# Fitting a minibinder to dihydroneopterin aldolase

This site on an archaeal dihydroneopterin aldolase posed a mixed chemical problem. A helix presented glycines and alanines among bulky hydrophobic residues, with charged side chains toward one end, while neighbouring strands offered polar backbone groups. A binder had to cover greasy, uneven surface while accommodating groups that normally bond to water.

Target sequence: MEFSKGELNNREKVAFELGIKLGAIFHQFIGTPVSEKTKDSLENSIEESIKNQPYVEDVEIKIDLEEEEEYTSLSPQEIDSRVIIEVEDKRGIGRLKYTDNYPLMWIDRIKEKNNS

Starting minibinder, 90 residues: SAEERKKRIRRIAENALEFGEKRIENADSDEERERRLRYYERFGRAIRSMLKNIGDDEDAFLRIILQIAAFLARMSDSPEDYERYYEILQ

Backbone model:
Amino acid sequence: MEFSKGELNNREKVAFELGIKLGAIFHQFIGTPVSEKTKDSLENSIEESIKNQPYVEDVEIKIDLEEEEEYTSLSPQEIDSRVIIEVEDKRGIGRLKYTDNYPLMWIDRIKEKNNS
Amino acid sequence: SAEERKKRIRRIAENALEFGEKRIENADSDEERERRLRYYERFGRAIRSMLKNIGDDEDAFLRIILQIAAFLARMSDSPEDYERYYEILQ
Repeated sequence: MEFSKGELNNREKVAFELGIKLGAIFHQFIGTPVSEKTKDSLENSIEESIKNQPYVEDVEIKIDLEEEEEYTSLSPQEIDSRVIIEVEDKRGIGRLKYTDNYPLMWIDRIKEKNNS
Repeated sequence: SAEERKKRIRRIAENALEFGEKRIENADSDEERERRLRYYERFGRAIRSMLKNIGDDEDAFLRIILQIAAFLARMSDSPEDYERYYEILQ
């Protein structure tokens, strides 16, 4: 076990991976050209891109465009993200959503992997 | 212990801020540098507040880890920095 052994427990690894994925969604996709015609395709592209990364169980992206213009750049106000991470016996849910004028990222819950 | 956990997360936060400083310094344009600086300053204020109020709550530690990781991801240009992120956690 490389550098992660003994440094983070599985709950801490889940929190770290959630932060990496939520930060990546923000950094890589804010500013991407989008319109009402293309938002569903962009949602799917973001979901597939993040799902291909390690530890990702699921990703849900919702884009709600504020402007009626046909073509715009995706802004922080317009994206809502939910990411599910699994590391060994732990599972965590994280969110990215614009709240109180800030692109807020947080942990909903970290629990045992098979706990329904 | 709670004190050891607090010392560790402070060190990790300091290392993350140092990474952010290098990203500001290495920006390709004045516009990009200014964007990185504004985010760095916002993160710095937020993280200092969180560290001051951390207490003994383990969930607070997890929230701080998430915020540090998100900062690292937003300051990075590429996947090659992934190995750098894990080094910061040492």

All structures and outcomes here were computational predictions, with nothing measured at the bench. A script chose the substitutions, and each variant was compared with its parent sequence, the best design up to that point.

## Helix 3 and the target helix

Methionine in place of Leu62, with arginine in place of Ala69, was predicted to weaken binding greatly. Leu62 had rested against the target's Arg11, Glu12 and Ala15, and Ala69 against its Phe16, Gly19 and Ile20. The variant could not be placed reliably on the target. Arginine plausibly overfilled alanine's snug, nonpolar space, though neither substitution was tested alone.

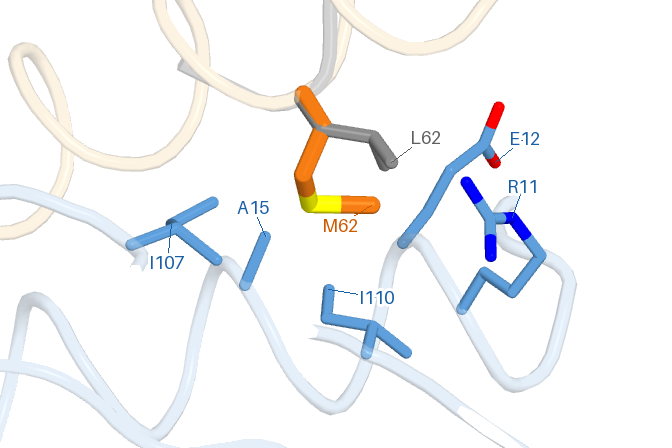
Methionine (orange) in place of Leu62 (gray), overlaid on the parent's pose near target Arg11, Glu12 and Ala15 (blue). Throughout, dashed lines are the polar contacts of just the one model drawn; the discussion ignores those that don't recur across predictions.

Serine in place of Ala69 and valine in place of Ala70 left predicted affinity about the same. Serine kept alanine's contacts and hydrogen-bonded to the backbone of target Phe16, while valine stayed on target Gly19 and reached Met105. Modest growth seemed tolerable here, but the parent sequence was retained.

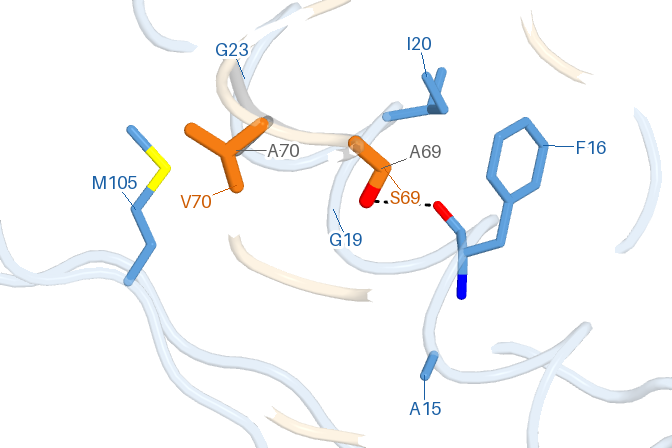
Serine in place of Ala69 and valine in place of Ala70, beside target Phe16, Gly19 and Met105.

A variant with glutamine in place of Arg8 and tryptophan in place of Leu66 came out far behind in the prediction. Glutamine gave up the salt bridge to target Glu12. Tryptophan added target Leu18 and Leu22 to leucine's contacts, but binder Gln67 lost its hydrogen bond to the target's Met105 backbone. The large ring may have wedged its neighbours away.

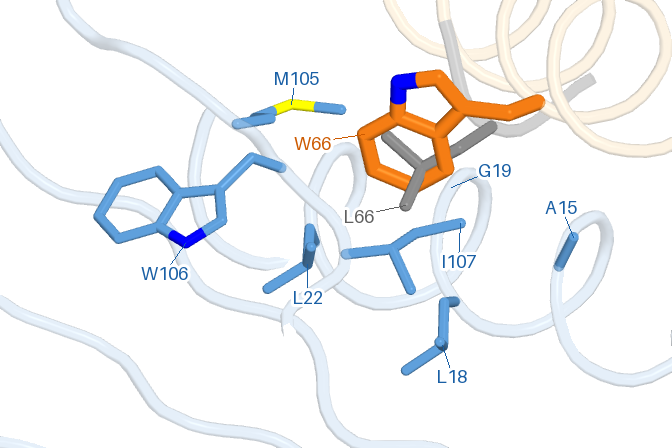
Tryptophan in place of Leu66, among target Leu18, Leu22, Met105 and Trp106.

Predicted affinity fell sharply with phenylalanine in place of Leu62, proline in place of Ala70, lysine in place of Arg74 and arginine in place of Glu83. Phenylalanine gained target Ile110, but lysine only grazed target His27, where arginine had also covered Gly23 and Phe26. Position 83 made little contact either way. Proline, lacking a backbone hydrogen-bond donor, may have distorted helix 3.

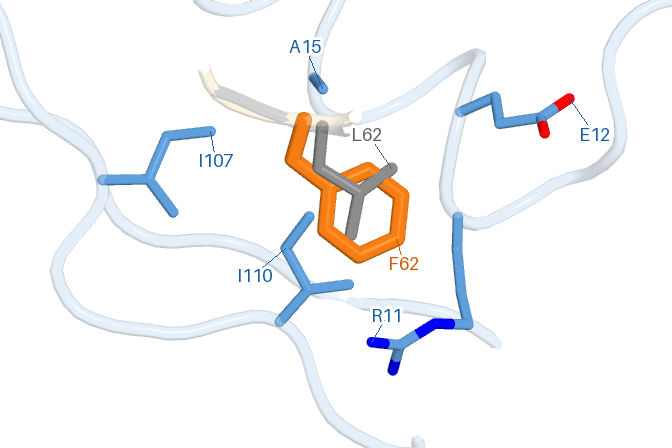
Phenylalanine in place of Leu62, near target Arg11, Ala15 and Ile110.

Asparagine in place of Ala70, paired with leucine in place of Glu83, was predicted to impair binding. Position 70 shifted from target Gly19 to Met105, binder Gln67 again lost its hydrogen bond, and Leu83 found no lasting partner. A polar amide may have been a poor match for this largely nonpolar patch.

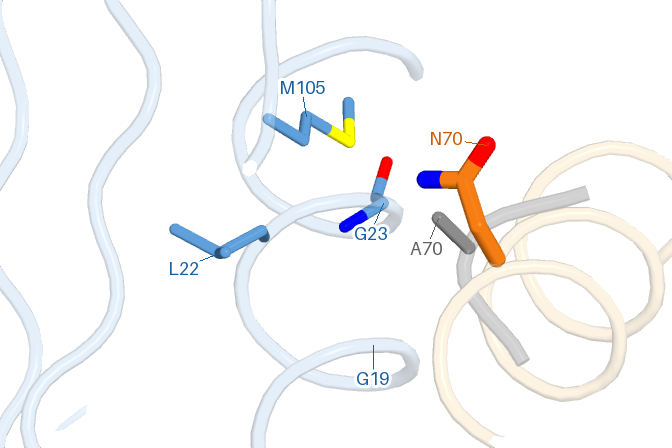
Asparagine in place of Ala70, beside target Gly19 and Met105.

## The two ends of helix 3

Tyrosine in place of Phe61 and isoleucine in place of Leu62 made little difference to predicted binding. Tyrosine added a hydrogen bond to target Glu12, while isoleucine lost touch with target Ala15. A hydrogen bond near solvent often gains little, because water already satisfies both partners.

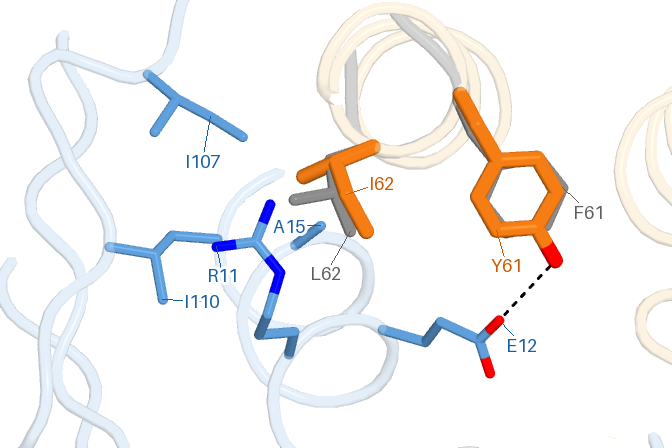
Tyrosine in place of Phe61 and isoleucine in place of Leu62, near target Arg11, Glu12 and Ala15.

With threonine in place of Arg74 and arginine in place of Tyr85, the prediction was again level, so the starting design remained the parent sequence. Threonine only brushed the target's Gly23, Phe26 and His27, and position 85 let go of its Phe16 and Ile20. Binder Tyr39 and Phe43 settled onto target Phe26, perhaps compensating.

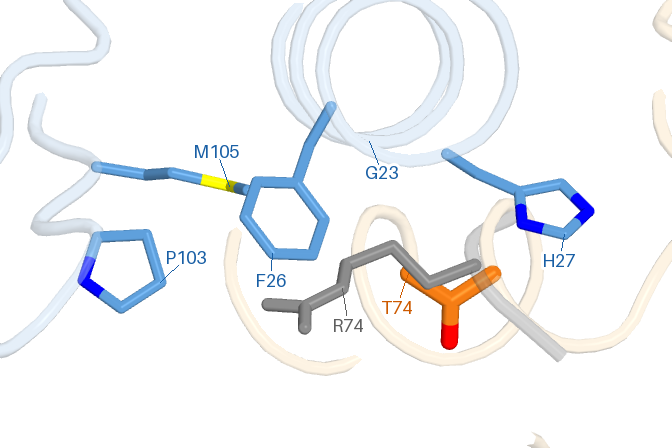
Threonine in place of Arg74, facing target Gly23, Phe26 and His27.

Glutamine in place of Arg63 and leucine in place of Ile65 were predicted to strengthen binding, and both were carried forward. Arginine had scarcely reached target Ile107, whereas glutamine lay against it and hydrogen-bonded to its backbone. Leucine kept target Glu12 and Phe16 but not Ala15. An amide suits the backbone groups of a strand, which may explain the gain, although leucine could have shared the credit.

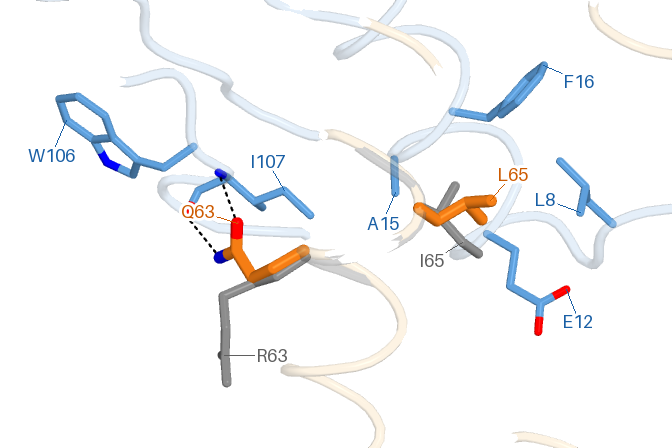
Glutamine in place of Arg63 and leucine in place of Ile65, with target Glu12, Phe16 and Ile107.

The next variant had arginine in place of Ala46, valine in place of Ala73, leucine in place of Arg74 and phenylalanine in place of Glu80. Predicted affinity increased, and it became the parent sequence. Previously idle positions joined in: Arg46 met target Tyr102, and Phe80 covered target Ala24, Gln28 and Gln53. Valine added target Ala24, while leucine kept target Phe26 and His27 without the former hydrogen bond. Broader packing probably helped, but no substitution was isolated.

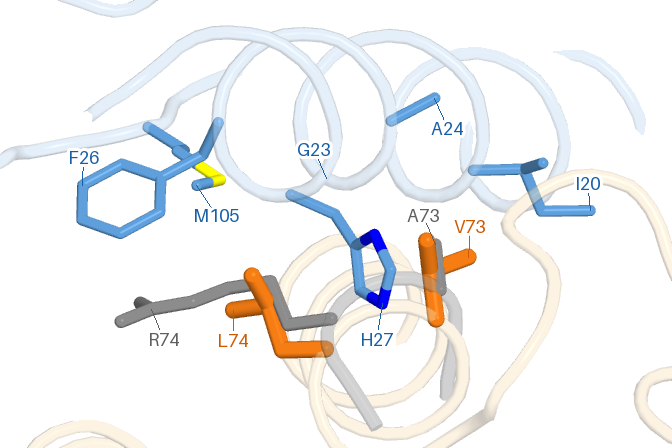
Valine in place of Ala73 and leucine in place of Arg74, against target Ile20, Ala24, Phe26 and His27.

## The rim and the central patch

Leucine in place of Arg8, glycine in place of Ala69, leucine in place of Tyr85 and isoleucine in place of Leu89 roughly tied with the parent in the prediction and were not kept. Packing thinned around target Phe16, and position 8 lost its salt bridge to target Glu12. Binder Arg5 took over that bridge, which may have cushioned the loss.

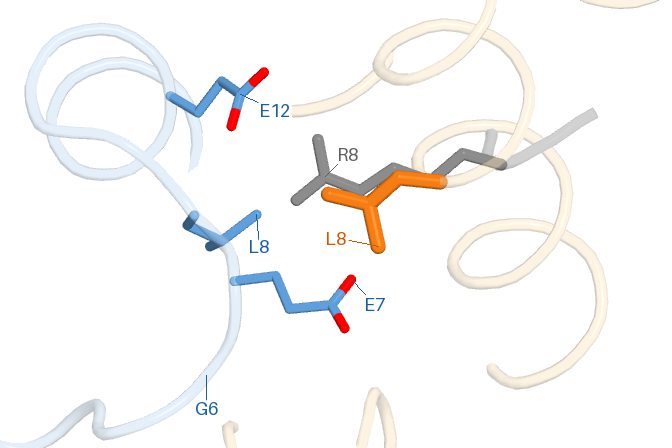
Leucine in place of binder Arg8, near target Glu7 and Glu12.

Predicted affinity decreased with methionine in place of Arg8, serine in place of Arg42, valine in place of Leu62 and aspartate in place of Phe80. Binder Arg5 again stood in for Arg8, and valine kept leucine's partners while adding target Ile107 and Ile110. The likelier costs lay elsewhere: serine no longer leaned on target Tyr102 and Pro103, and aspartate abandoned the patch that phenylalanine had covered.

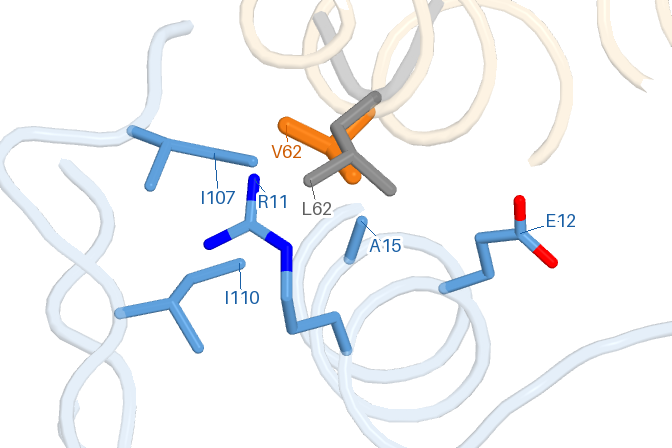
Valine in place of Leu62, near target Ala15, Ile107 and Ile110.

Methionine in place of Gln63 and tyrosine in place of Phe80 left predicted binding essentially unchanged, and the parent stayed. Methionine traded the hydrogen bond to target Ile107 for contact with Trp106, suggesting that packing could substitute for that bond. Tyrosine left target Ala24 but held Gln28 and Gln53, hydrogen-bonding to the former.

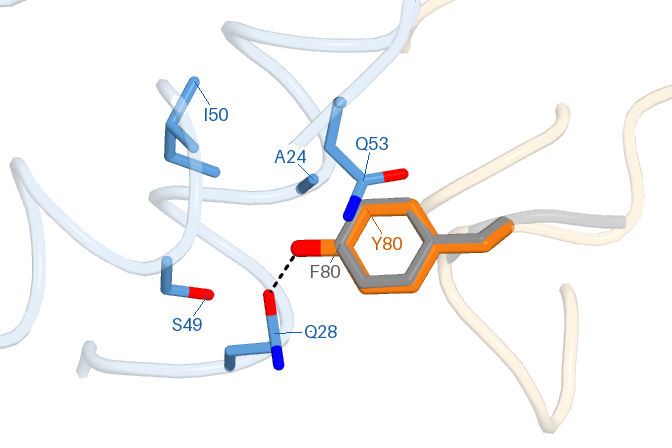
Tyrosine in place of Phe80, beside target Ala24, Gln28 and Gln53.

Combining methionine in place of Phe61, glycine in place of Ala69, leucine in place of Ala70 and threonine in place of Tyr85 was predicted to impair binding severely. Methionine lost target Glu12, and glycine barely reached target Phe16 and Gly19. Leucine added target Gly23 and threonine kept tyrosine's partners, yet hydrogen bonds to target Tyr102 and Ile107 vanished. Glycine had been tolerated earlier, so crowding by leucine, or the combination, was a more plausible cause.

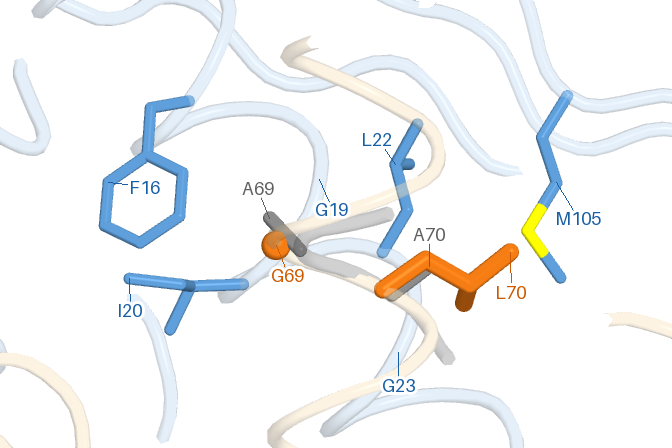
Glycine in place of Ala69 and leucine in place of Ala70, facing target Gly19, Gly23 and Met105.

## Helices 2 and 4 on the flanks

Serine in place of Arg42, phenylalanine in place of Arg46, alanine in place of Leu74 and serine in place of Pro79 came out behind in the prediction. Each shed target contact: position 42 lost Pro103, 46 lost Tyr102, 74 lost Phe26, and 79 lost Ala24 and Gln28. The long arginines had probably served as packing surfaces for the target's tyrosine ring.

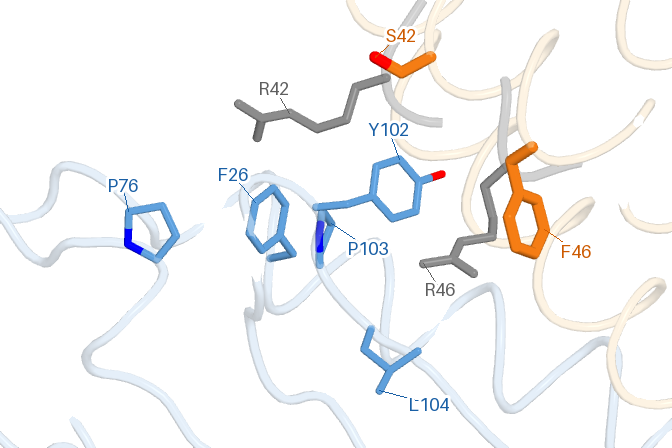
Serine in place of Arg42 and phenylalanine in place of Arg46, near target Tyr102 and Pro103.

Binding was predicted to weaken with leucine in place of Arg46, lysine in place of Val73, phenylalanine in place of Leu74 and phenylalanine in place of Tyr86. Leu46 still touched target Tyr102, and Phe74 gained target Gly23 and Met105. However, lysine lost target Ile20, while Phe86 left target Phe16 and lacked the hydroxyl that had bonded to Glu17. Those losses may have outweighed the added packing.

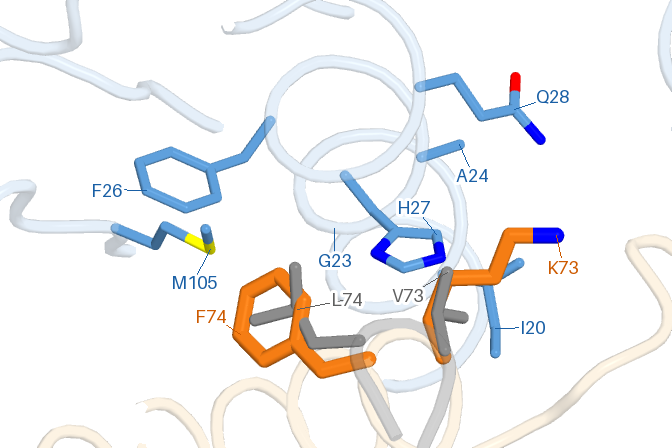
Lysine in place of Val73 and phenylalanine in place of Leu74, with target Ile20, Gly23, Phe26 and His27.

Lysine in place of Arg8, isoleucine in place of Phe43, glutamine in place of Leu66 and lysine in place of Tyr86 lowered predicted affinity. Lys8 preserved the salt bridge, but Ile43 lost target Phe26 and Pro103, Gln66 lost target Leu22 and Trp106, and Lys86 turned from target Phe16 and Glu17 toward the target's N terminus. Reduced hydrophobic coverage was a likely cause.

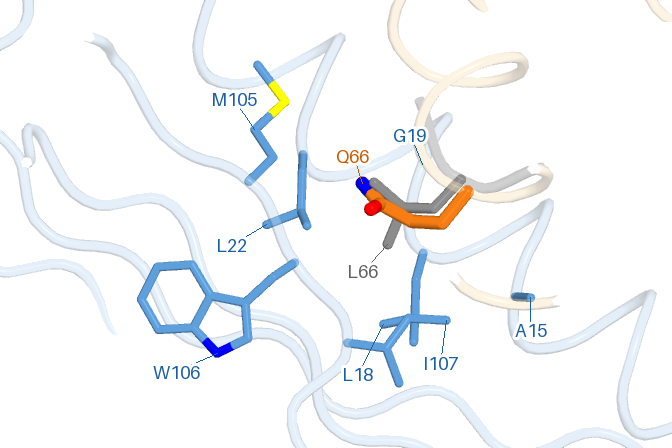
Glutamine in place of Leu66, among target Leu18, Leu22, Met105 and Ile107.

## The whole interface

The best design came out far ahead of the start in the prediction. It carried arginine in place of Ala46, glutamine in place of Arg63, leucine in place of Ile65, valine in place of Ala73, leucine in place of Arg74 and phenylalanine in place of Glu80.

Final sequence: SAEERKKRIRRIAENALEFGEKRIENADSDEERERRLRYYERFGRRIRSMLKNIGDDEDAFLQILLQIAAFLVLMSDSPFDYERYYEILQ

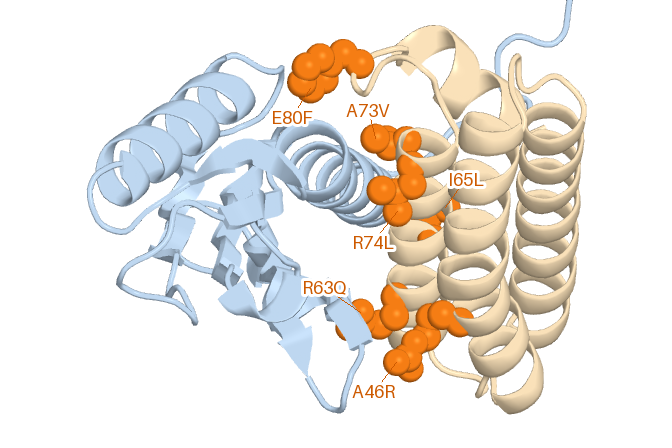
The final complex, with the target pale blue, the binder pale orange and side chains that differ from the start as orange spheres.

The predictions favored a closely fitted, nonpolar face on binder helix 3: leucine-sized residues at 62 and 65, leucine at 66 between the target's helix and strand, small residues at 69 and 70 over target Gly19, and valine at 73. Beside it, binder Gln67 bonded to the strand's backbone, and either glutamine or methionine suited position 63.

Around that core, they favored an aromatic ring at binder position 80, the binder's Arg42, Phe43 and Arg46 around target Tyr102, its Tyr86 against target Phe16 and Glu17, and a positive charge near target Glu12. Binder positions 74 and 85 were more forgiving.

Because substitutions came in groups, the warnings remained inferences. The predictions argued against arginine at 69, against proline, asparagine or leucine at 70, against an oversized or polar residue at 66, and against a charge at 73, 80 or 86.